The target is a BolA family transcriptional regulator from Pseudomonadota.

Target sequence: MDQSKRLIAIEERLRESLSVELLEIADESHMHKGHPGAASGGSHFALTIAAREFDGITLVERHRLIYSALAEFIPADIHALRITIITTQNSSNRAN

Starting nanobody, numbered sequentially along the chain: EVQLVESGGGLVQAGGSLRLSCVASGIPVEDLVGAWYRQPPGNERDWVATIIDKHLRYADSVKGRFTVSRDNAKNTLYLQMNSLEPEDTATYYCWDLMHQIWGQGTLVTVSS

Backbone model:
């Protein structure tokens, strides 16, 4: 699967599984492995996300929902995933 | 800070069984985005199995013979290997995608 198709598939799966309010996915493969250097497979992504299912649960539970949604992509398509969780002015801010 | 330590490798006859352990520290084992890989002598690391939340996935070459599981009380991930074949000879590694951490590996040698 080429990298742009991989990004689209990951986004679609997240939107199918979660009520996404904000979603940004970026390819960081050349930056992530011992930075800087050649990507070792093009499988390192940064994900910025907000979703309604994250309300009222812990950071660990939020990560679990994300990884569970993406399980079929791991490890063949996703070798590393840097997650930033966004809140919208609520008192609960649990971003990494 | 997260560390993974494999153990349980050894010499075993073809057709035999072996259980590998991966003890996690710095993270509860139920929160691992965890996998087993193996590296046969002179070859690249190959994916063996993944356990992520409730999702279990296996490489075709090991389906029906290997089982991944966890024991939360011991903070340990297991790989049960049955019906071993000489082709299963490899150094086996535990991996956590979330922290990009490998264990140091445990050698399994399957003799015919």
């Amino acid at each position: 699967m080429d990298q742009s198709k991989r990004l689209i598939a990951i986004e679609e799966r997240l939107r199918e599984s979660l009520s996404v309010e904000l979603l940004e996915i970026a390819d960081e493969s050349h930056m992530h492995k011992g930075h800087p250097g050649a990507a070792s497979g093009g499988s390192h992504f940064a994900l910025t996300i907000a979703a309604r299912e994250f309300d009222g649960i812990t950071l660990v539970e939020r990560h679990r929902l994300i990884y569970s949604a993406l399980a079929e992509f791991i490890p063949a398509d996703i070798h590393a995933l840097r997650i930033t969780i966004i809140t919208t002015q609520n008192s609960s801010n649990r971003a990494n | 800070e997260v560390q993974l330590v494999e153990s349980g490798g050894g010499l075993v006859q073809a057709g035999g069984s072996l259980r590998l352990s991966c003890v996690a520290s710095g993270i509860p084992v139920e929160d691992l985005v965890g996998a087993w890989y193996r590296q046969p002598p002179g070859n690249e690391r190959d994916w063996v199995a993944t356990i992520i939340d409730k999702h279990l996935r296996y490489a075709d070459s090991v389906k029906g013979r290997f089982t991944v599981s966890r024991d939360n009380a011991k903070n340990t991930l297991y790989l049960q290997m049955n019906s071993l074949e000489p082709e299963d000879t490899a150094t086996y590694y535990c991996w956590d995608l979330m922290h990009q951490i490998w264990g140091q590996g445990t050698l399994v040698t399957v003799s015919s």

Nothing here was measured: every structure and every effect on binding is a model's prediction.

The first design mutates the nanobody's CDR2 with I52V, where Ile52 packs against the target's Tyr67, Ala71 and Ile74. It ranks about level with the start and is not kept. The shorter valine retains Tyr67 and Ala71 but loses Ile74, while the binder's Trp102 picks up the target's Pro36.

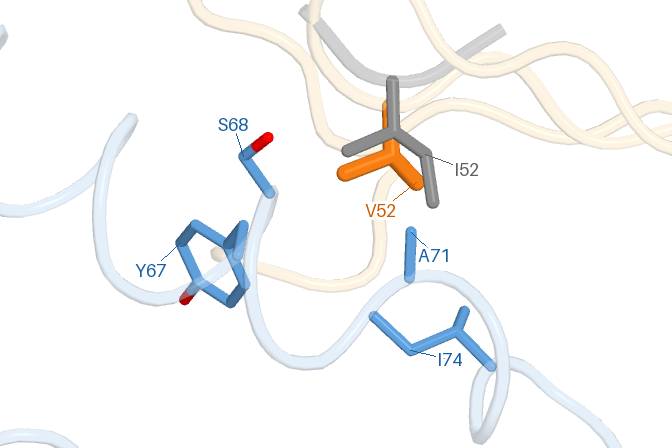
I52V beside the target's Tyr67, Ala71 and Ile74, with the old side chain gray, the new one orange and target residues blue. The close-ups each come from a single predicted structure, whose polar contacts are dashed; only those that persist from model to model count as bonds in the text.

In CDR3, M98L replaces a methionine resting on the target's Tyr67. The design is predicted to bind more weakly than the start. The model cannot place it reliably; perhaps branched leucine fits against the ring less well than a flexible, unbranched chain.

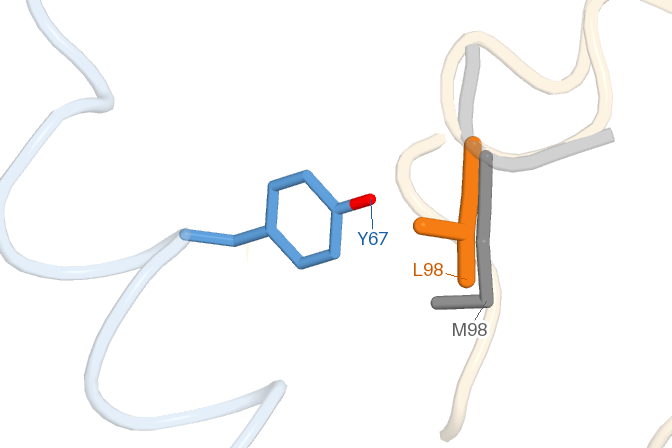
M98L, laid onto the earlier design's pose, with the target's Tyr67.

Q100H changes a CDR3 glutamine that hydrogen-bonds to the backbone of the target's His79 and touches Ala80. This design ranks lower. Its binding geometry is uncertain, but a rigid histidine ring may be unable to reproduce the amide's hydrogen bond.

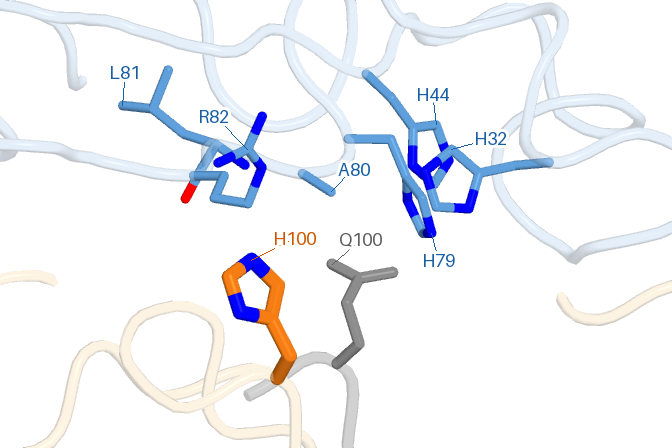
Q100H with the target's His79, Ala80 and Leu81.

T50D alters a CDR2 threonine that only grazes the target's Ile74 and Pro75. By the model, the design is less likely to bind. No dependable pose emerges, and burying a charge beside these nonpolar residues is a plausible cost.

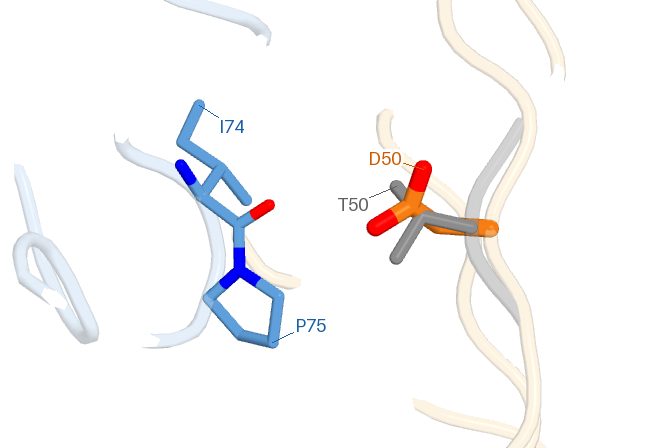
T50D, laid onto the earlier design's pose, with the target's Ile74 and Pro75.

Also in CDR2, D53I replaces an aspartate lying against the target's Arg64 and Ser68. The ranking is essentially unchanged, so the start remains the best design so far. Isoleucine keeps only Arg64. Elsewhere, the binder's Glu30 gains a backbone hydrogen bond with Arg64 and its Tyr37 leaves the target's Pro75, so gains and losses may cancel.

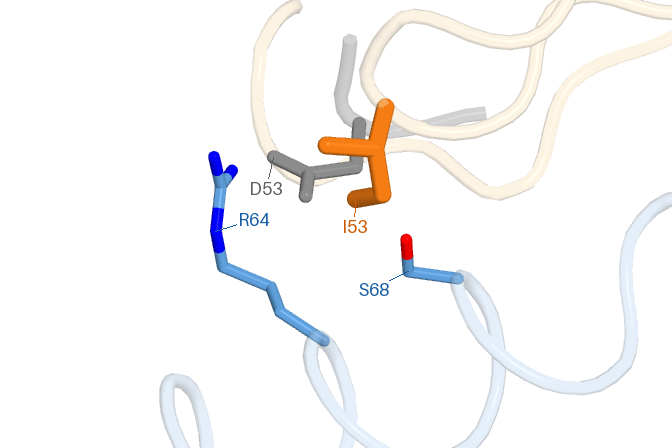
D53I with the target's Arg64 and Ser68.

D53S+W95F+L97V changes that aspartate along with two CDR3 residues: Trp95, which meets the target's His79, and Leu97, nestled among its Tyr67, Ile74, Ile78, His79 and Ala80. Predicted binding is weaker, and the pose is unresolved. All three side chains shrink, which could leave gaps, though no single mutation can be blamed.

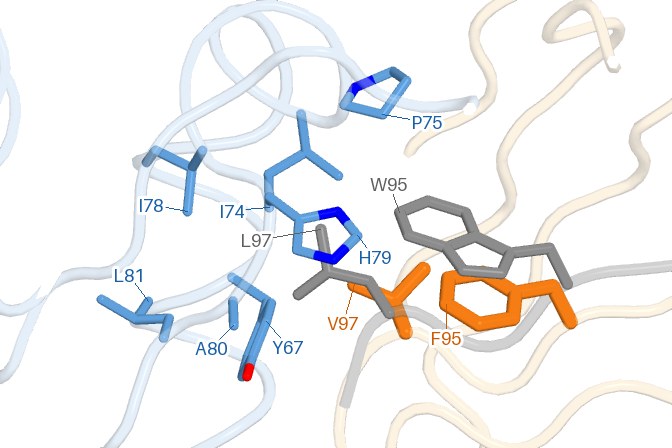
L97V and W95F with the target's Tyr67, Ile74, Ile78 and His79.

R57K+L97M+M98R revisits Leu97 and Met98 and adds CDR2's Arg57, which lies against the target's Glu72 and hydrogen-bonds to its Ile74 backbone. The design is predicted to bind more tightly and becomes the best design so far. Lys57 bonds to the backbone at Ala71, Glu72 and Ile74, Met97 keeps leucine's partners, and Arg98 stays on Tyr67, although the binder's Asp31 slips off the target's Val60. Lysine's added bonds may help, but the gain belongs to the set.

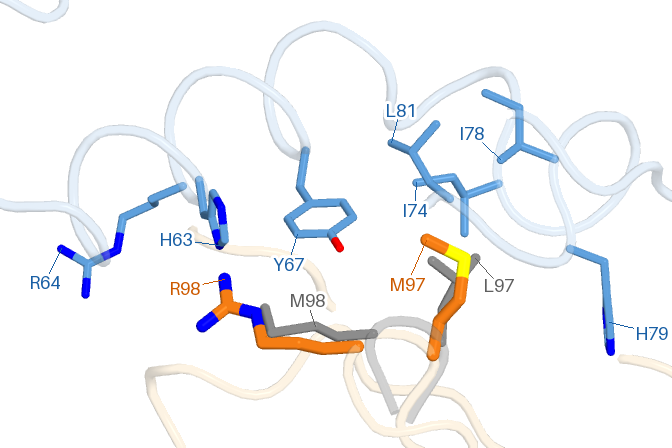
L97M and M98R with the target's His63, Tyr67, Ile74 and His79.

On this new background, Q100A removes the glutamine's hydrogen bond to the target's His79 backbone. The design ranks lower. Alanine makes no lasting contact, and Asp31 of the binder returning to the target's Val60 does not compensate. Together with Q100H, this suggests that glutamine's reach and amide both matter.

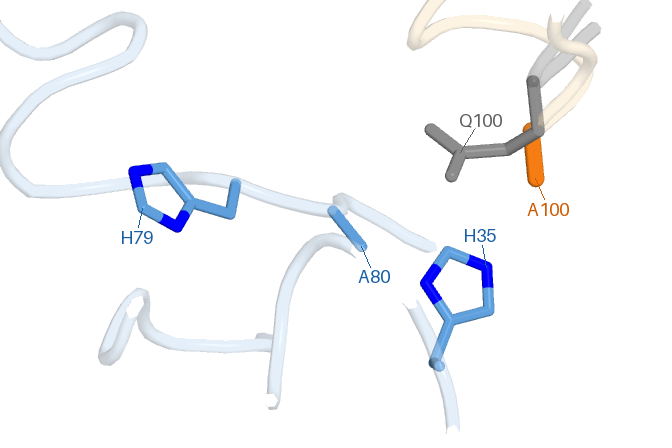
Q100A with the target's His35, His79 and Ala80.

I52F puts an aromatic ring where isoleucine meets the target's Tyr67, Ala71 and Ile74. The model finds this design far less likely to bind and settles on no clear pose. Since valine is tolerated, the space is probably too tight for phenylalanine.

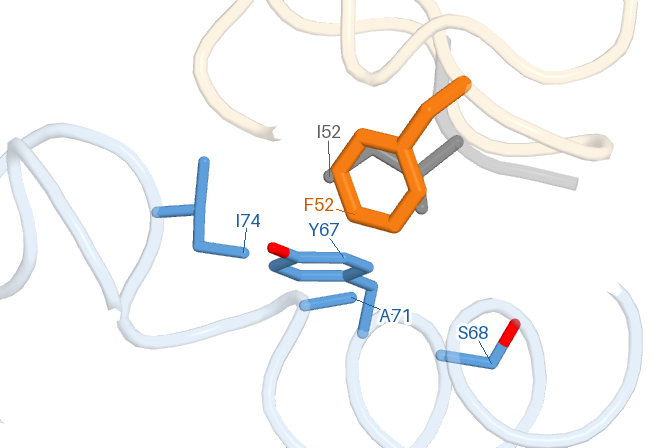
I52F with the target's Tyr67, Ala71 and Ile74.

In CDR1, D31Q neutralizes an aspartate that forms a salt bridge with the target's Arg64. The design ranks higher and is carried forward. Gln31 gives up the bridge and packs against the target's Val60, while the binder's Asp53 gains packing and a hydrogen bond with Ser68. A longer, neutral side chain may suit valine better, and exposed salt bridges often contribute little because water competes for the charges.

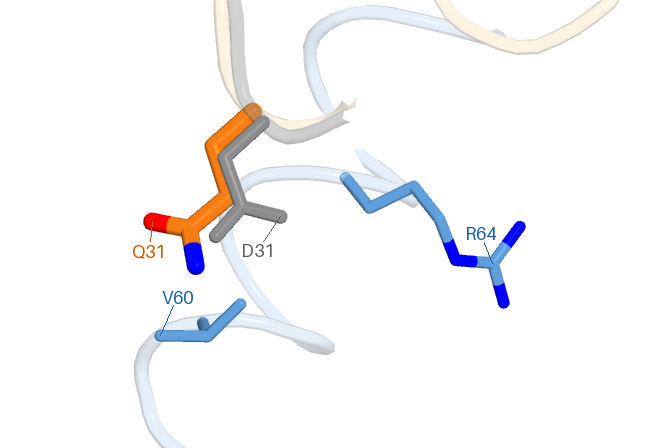
D31Q with the target's Val60 and Arg64.

L56I changes a CDR2 leucine that has no persistent contact with the target. Predicted binding is about the same, and leucine stays. Isoleucine makes no contact either, consistent with a conservative swap outside the interface.

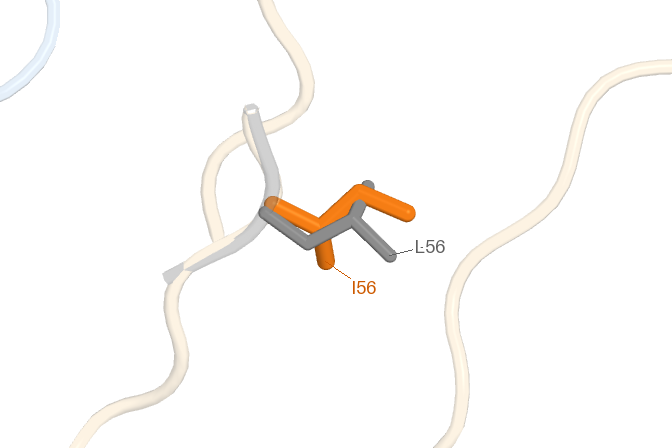
L56I, with no target residue close enough to draw.

Q31D+M97G+R98E alters Gln31 on the target's Val60, Met97 in the pocket between Tyr67 and Ala80, and Arg98 against His63 and Tyr67. The design is predicted to bind more weakly. Glu98 hydrogen-bonds to His63 and keeps Tyr67, and the binder's Trp95 reaches Ile74. However, Gly97 only brushes His79, Asp31 scarcely reaches Val60 or Arg64, and the binder's Asp53 loses its packing on Arg64. Emptying the pocket is a likely cost, though it is not isolated from the other changes.

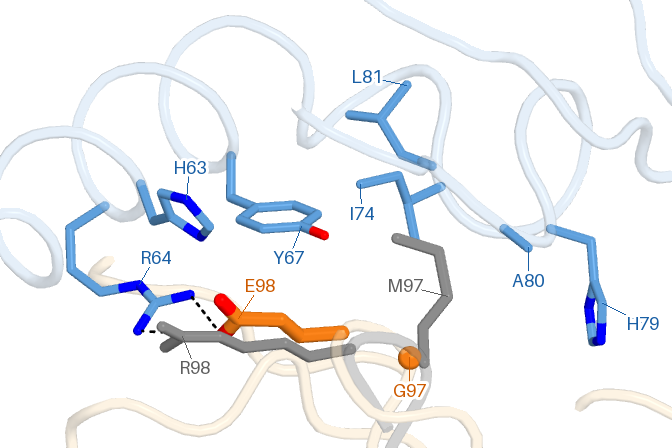
M97G and R98E with the target's His63, Tyr67, Ile74 and His79.

T50N returns to the threonine at the edge of the target's Ile74 and Pro75. This design ranks far lower. Asn50 gains a hydrogen bond to the Ile74 backbone, but the binder's Val33 loses its packing on that residue. As with aspartate, a larger, more polar group may disturb a snug nonpolar patch, at a cost that a new hydrogen bond does not repay.

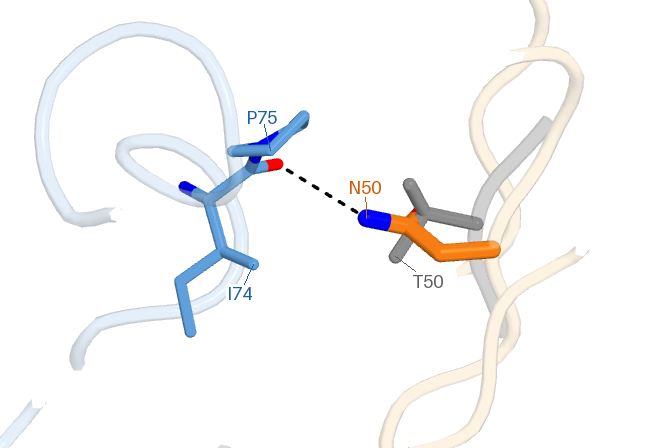
T50N with the target's Ile74 and Pro75.

I52V comes up again, now alongside the mutations at 31, 57, 97 and 98, with isoleucine still touching the target's Tyr67, Ala71 and Ile74. The design is more likely to bind, by the model, and becomes the best design so far. This time valine keeps all those partners. The contacts do not explain the gain, but a mutation's effect evidently can depend on its background.

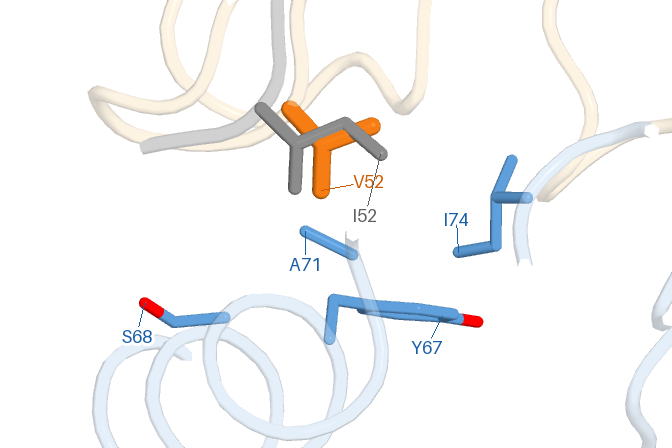
I52V with the target's Tyr67, Ser68, Ala71 and Ile74.

R98F exchanges the arginine on the target's Tyr67 for an aromatic residue. Predicted binding is much weaker. Phenylalanine touches both His63 and Tyr67, yet the binder's His55 loses its hydrogen bond to the Ser68 backbone. Taken with M98L, this suggests that position 98 prefers a long, flexible chain to branched or rigid bulk.

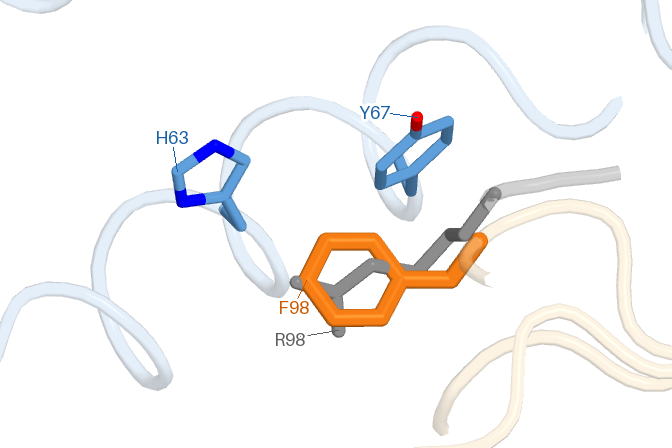
R98F with the target's His63 and Tyr67.

H55L replaces a CDR2 histidine that hydrogen-bonds to both the side chain and backbone of the target's Ser68 and packs against Ser68 and Ala71. The design ranks lower. Leucine rests on Ala71 and Glu72, but its side chain cannot form hydrogen bonds, which probably accounts for the loss.

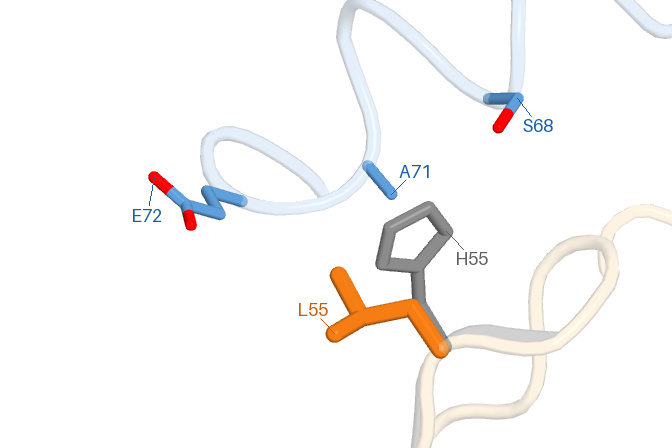
H55L with the target's Ser68, Ala71 and Glu72.

G34A adds a methyl group to a CDR1 position with no stable target contact. The design is predicted to bind more tightly and is kept. Alanine makes no stable contact either, so any benefit is presumably indirect, perhaps from stiffening the backbone next to the binder's Val33.

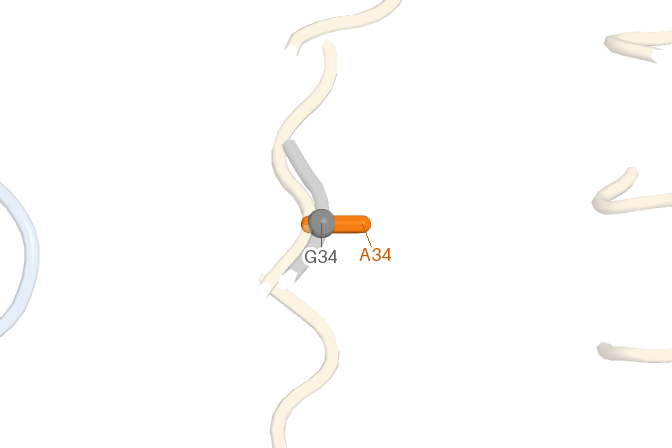
G34A, with no target residue close enough to draw.

V33S changes that neighboring valine, which packs against the target's Tyr67 and Ile74. By the model, the design is far less likely to bind. No pose is trustworthy, but small, polar serine would be expected to cover this hydrophobic patch poorly.

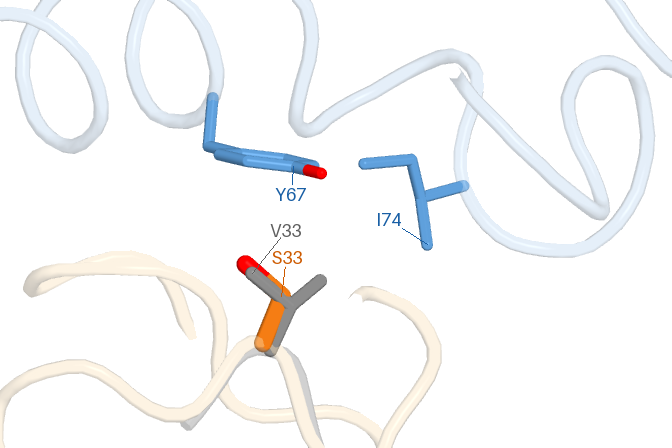
V33S with the target's Tyr67 and Ile74.

The best design overall carries D31Q+G34A+I52V+R57K+L97M+M98R. It ranks far higher than the start, and its interface is predicted with confidence.

Final sequence: EVQLVESGGGLVQAGGSLRLSCVASGIPVEQLVAAWYRQPPGNERDWVATIVDKHLKYADSVKGRFTVSRDNAKNTLYLQMNSLEPEDTATYYCWDMRHQIWGQGTLVTVSS

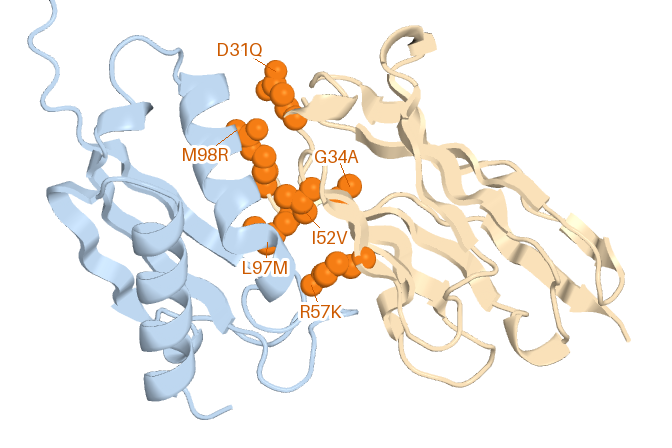
The final complex, with the target pale blue, the binder pale orange and the side chains that differ from the start as orange spheres.

The predictions favor a binder that closely covers the target's helical Tyr67 and Ala71 and the following stretch from Ile74 to Ala80. On the binder, that means small hydrophobic side chains at 33 and 52, a longer one such as methionine at 97, and a flexible chain such as arginine at 98. The binder's Trp47 and Trp95 cover the target's Pro75, with Trp95 also on His79, though neither is tested alone.

Around this core, the predictions favor well-placed polar groups: the binder's His55 on the target's Ser68, Gln100 on the His79 backbone, and Lys57, introduced only in combination, on the Glu72 and Ile74 backbone. The binder's Asp53 pairs with Arg64 and Ser68 but appears replaceable. Glutamine is preferred to aspartate at 31, beside the target's Val60, and alanine to glycine at 34.

They disfavor aromatic bulk at 52 or 98, leucine at 98, serine at 33, aspartate or asparagine in place of Thr50, and loss of the hydrogen bonds from 55 and 100. Combinations that shrink 97 also rank lower. An added contact is no guarantee of tighter predicted binding, especially when it displaces an existing one.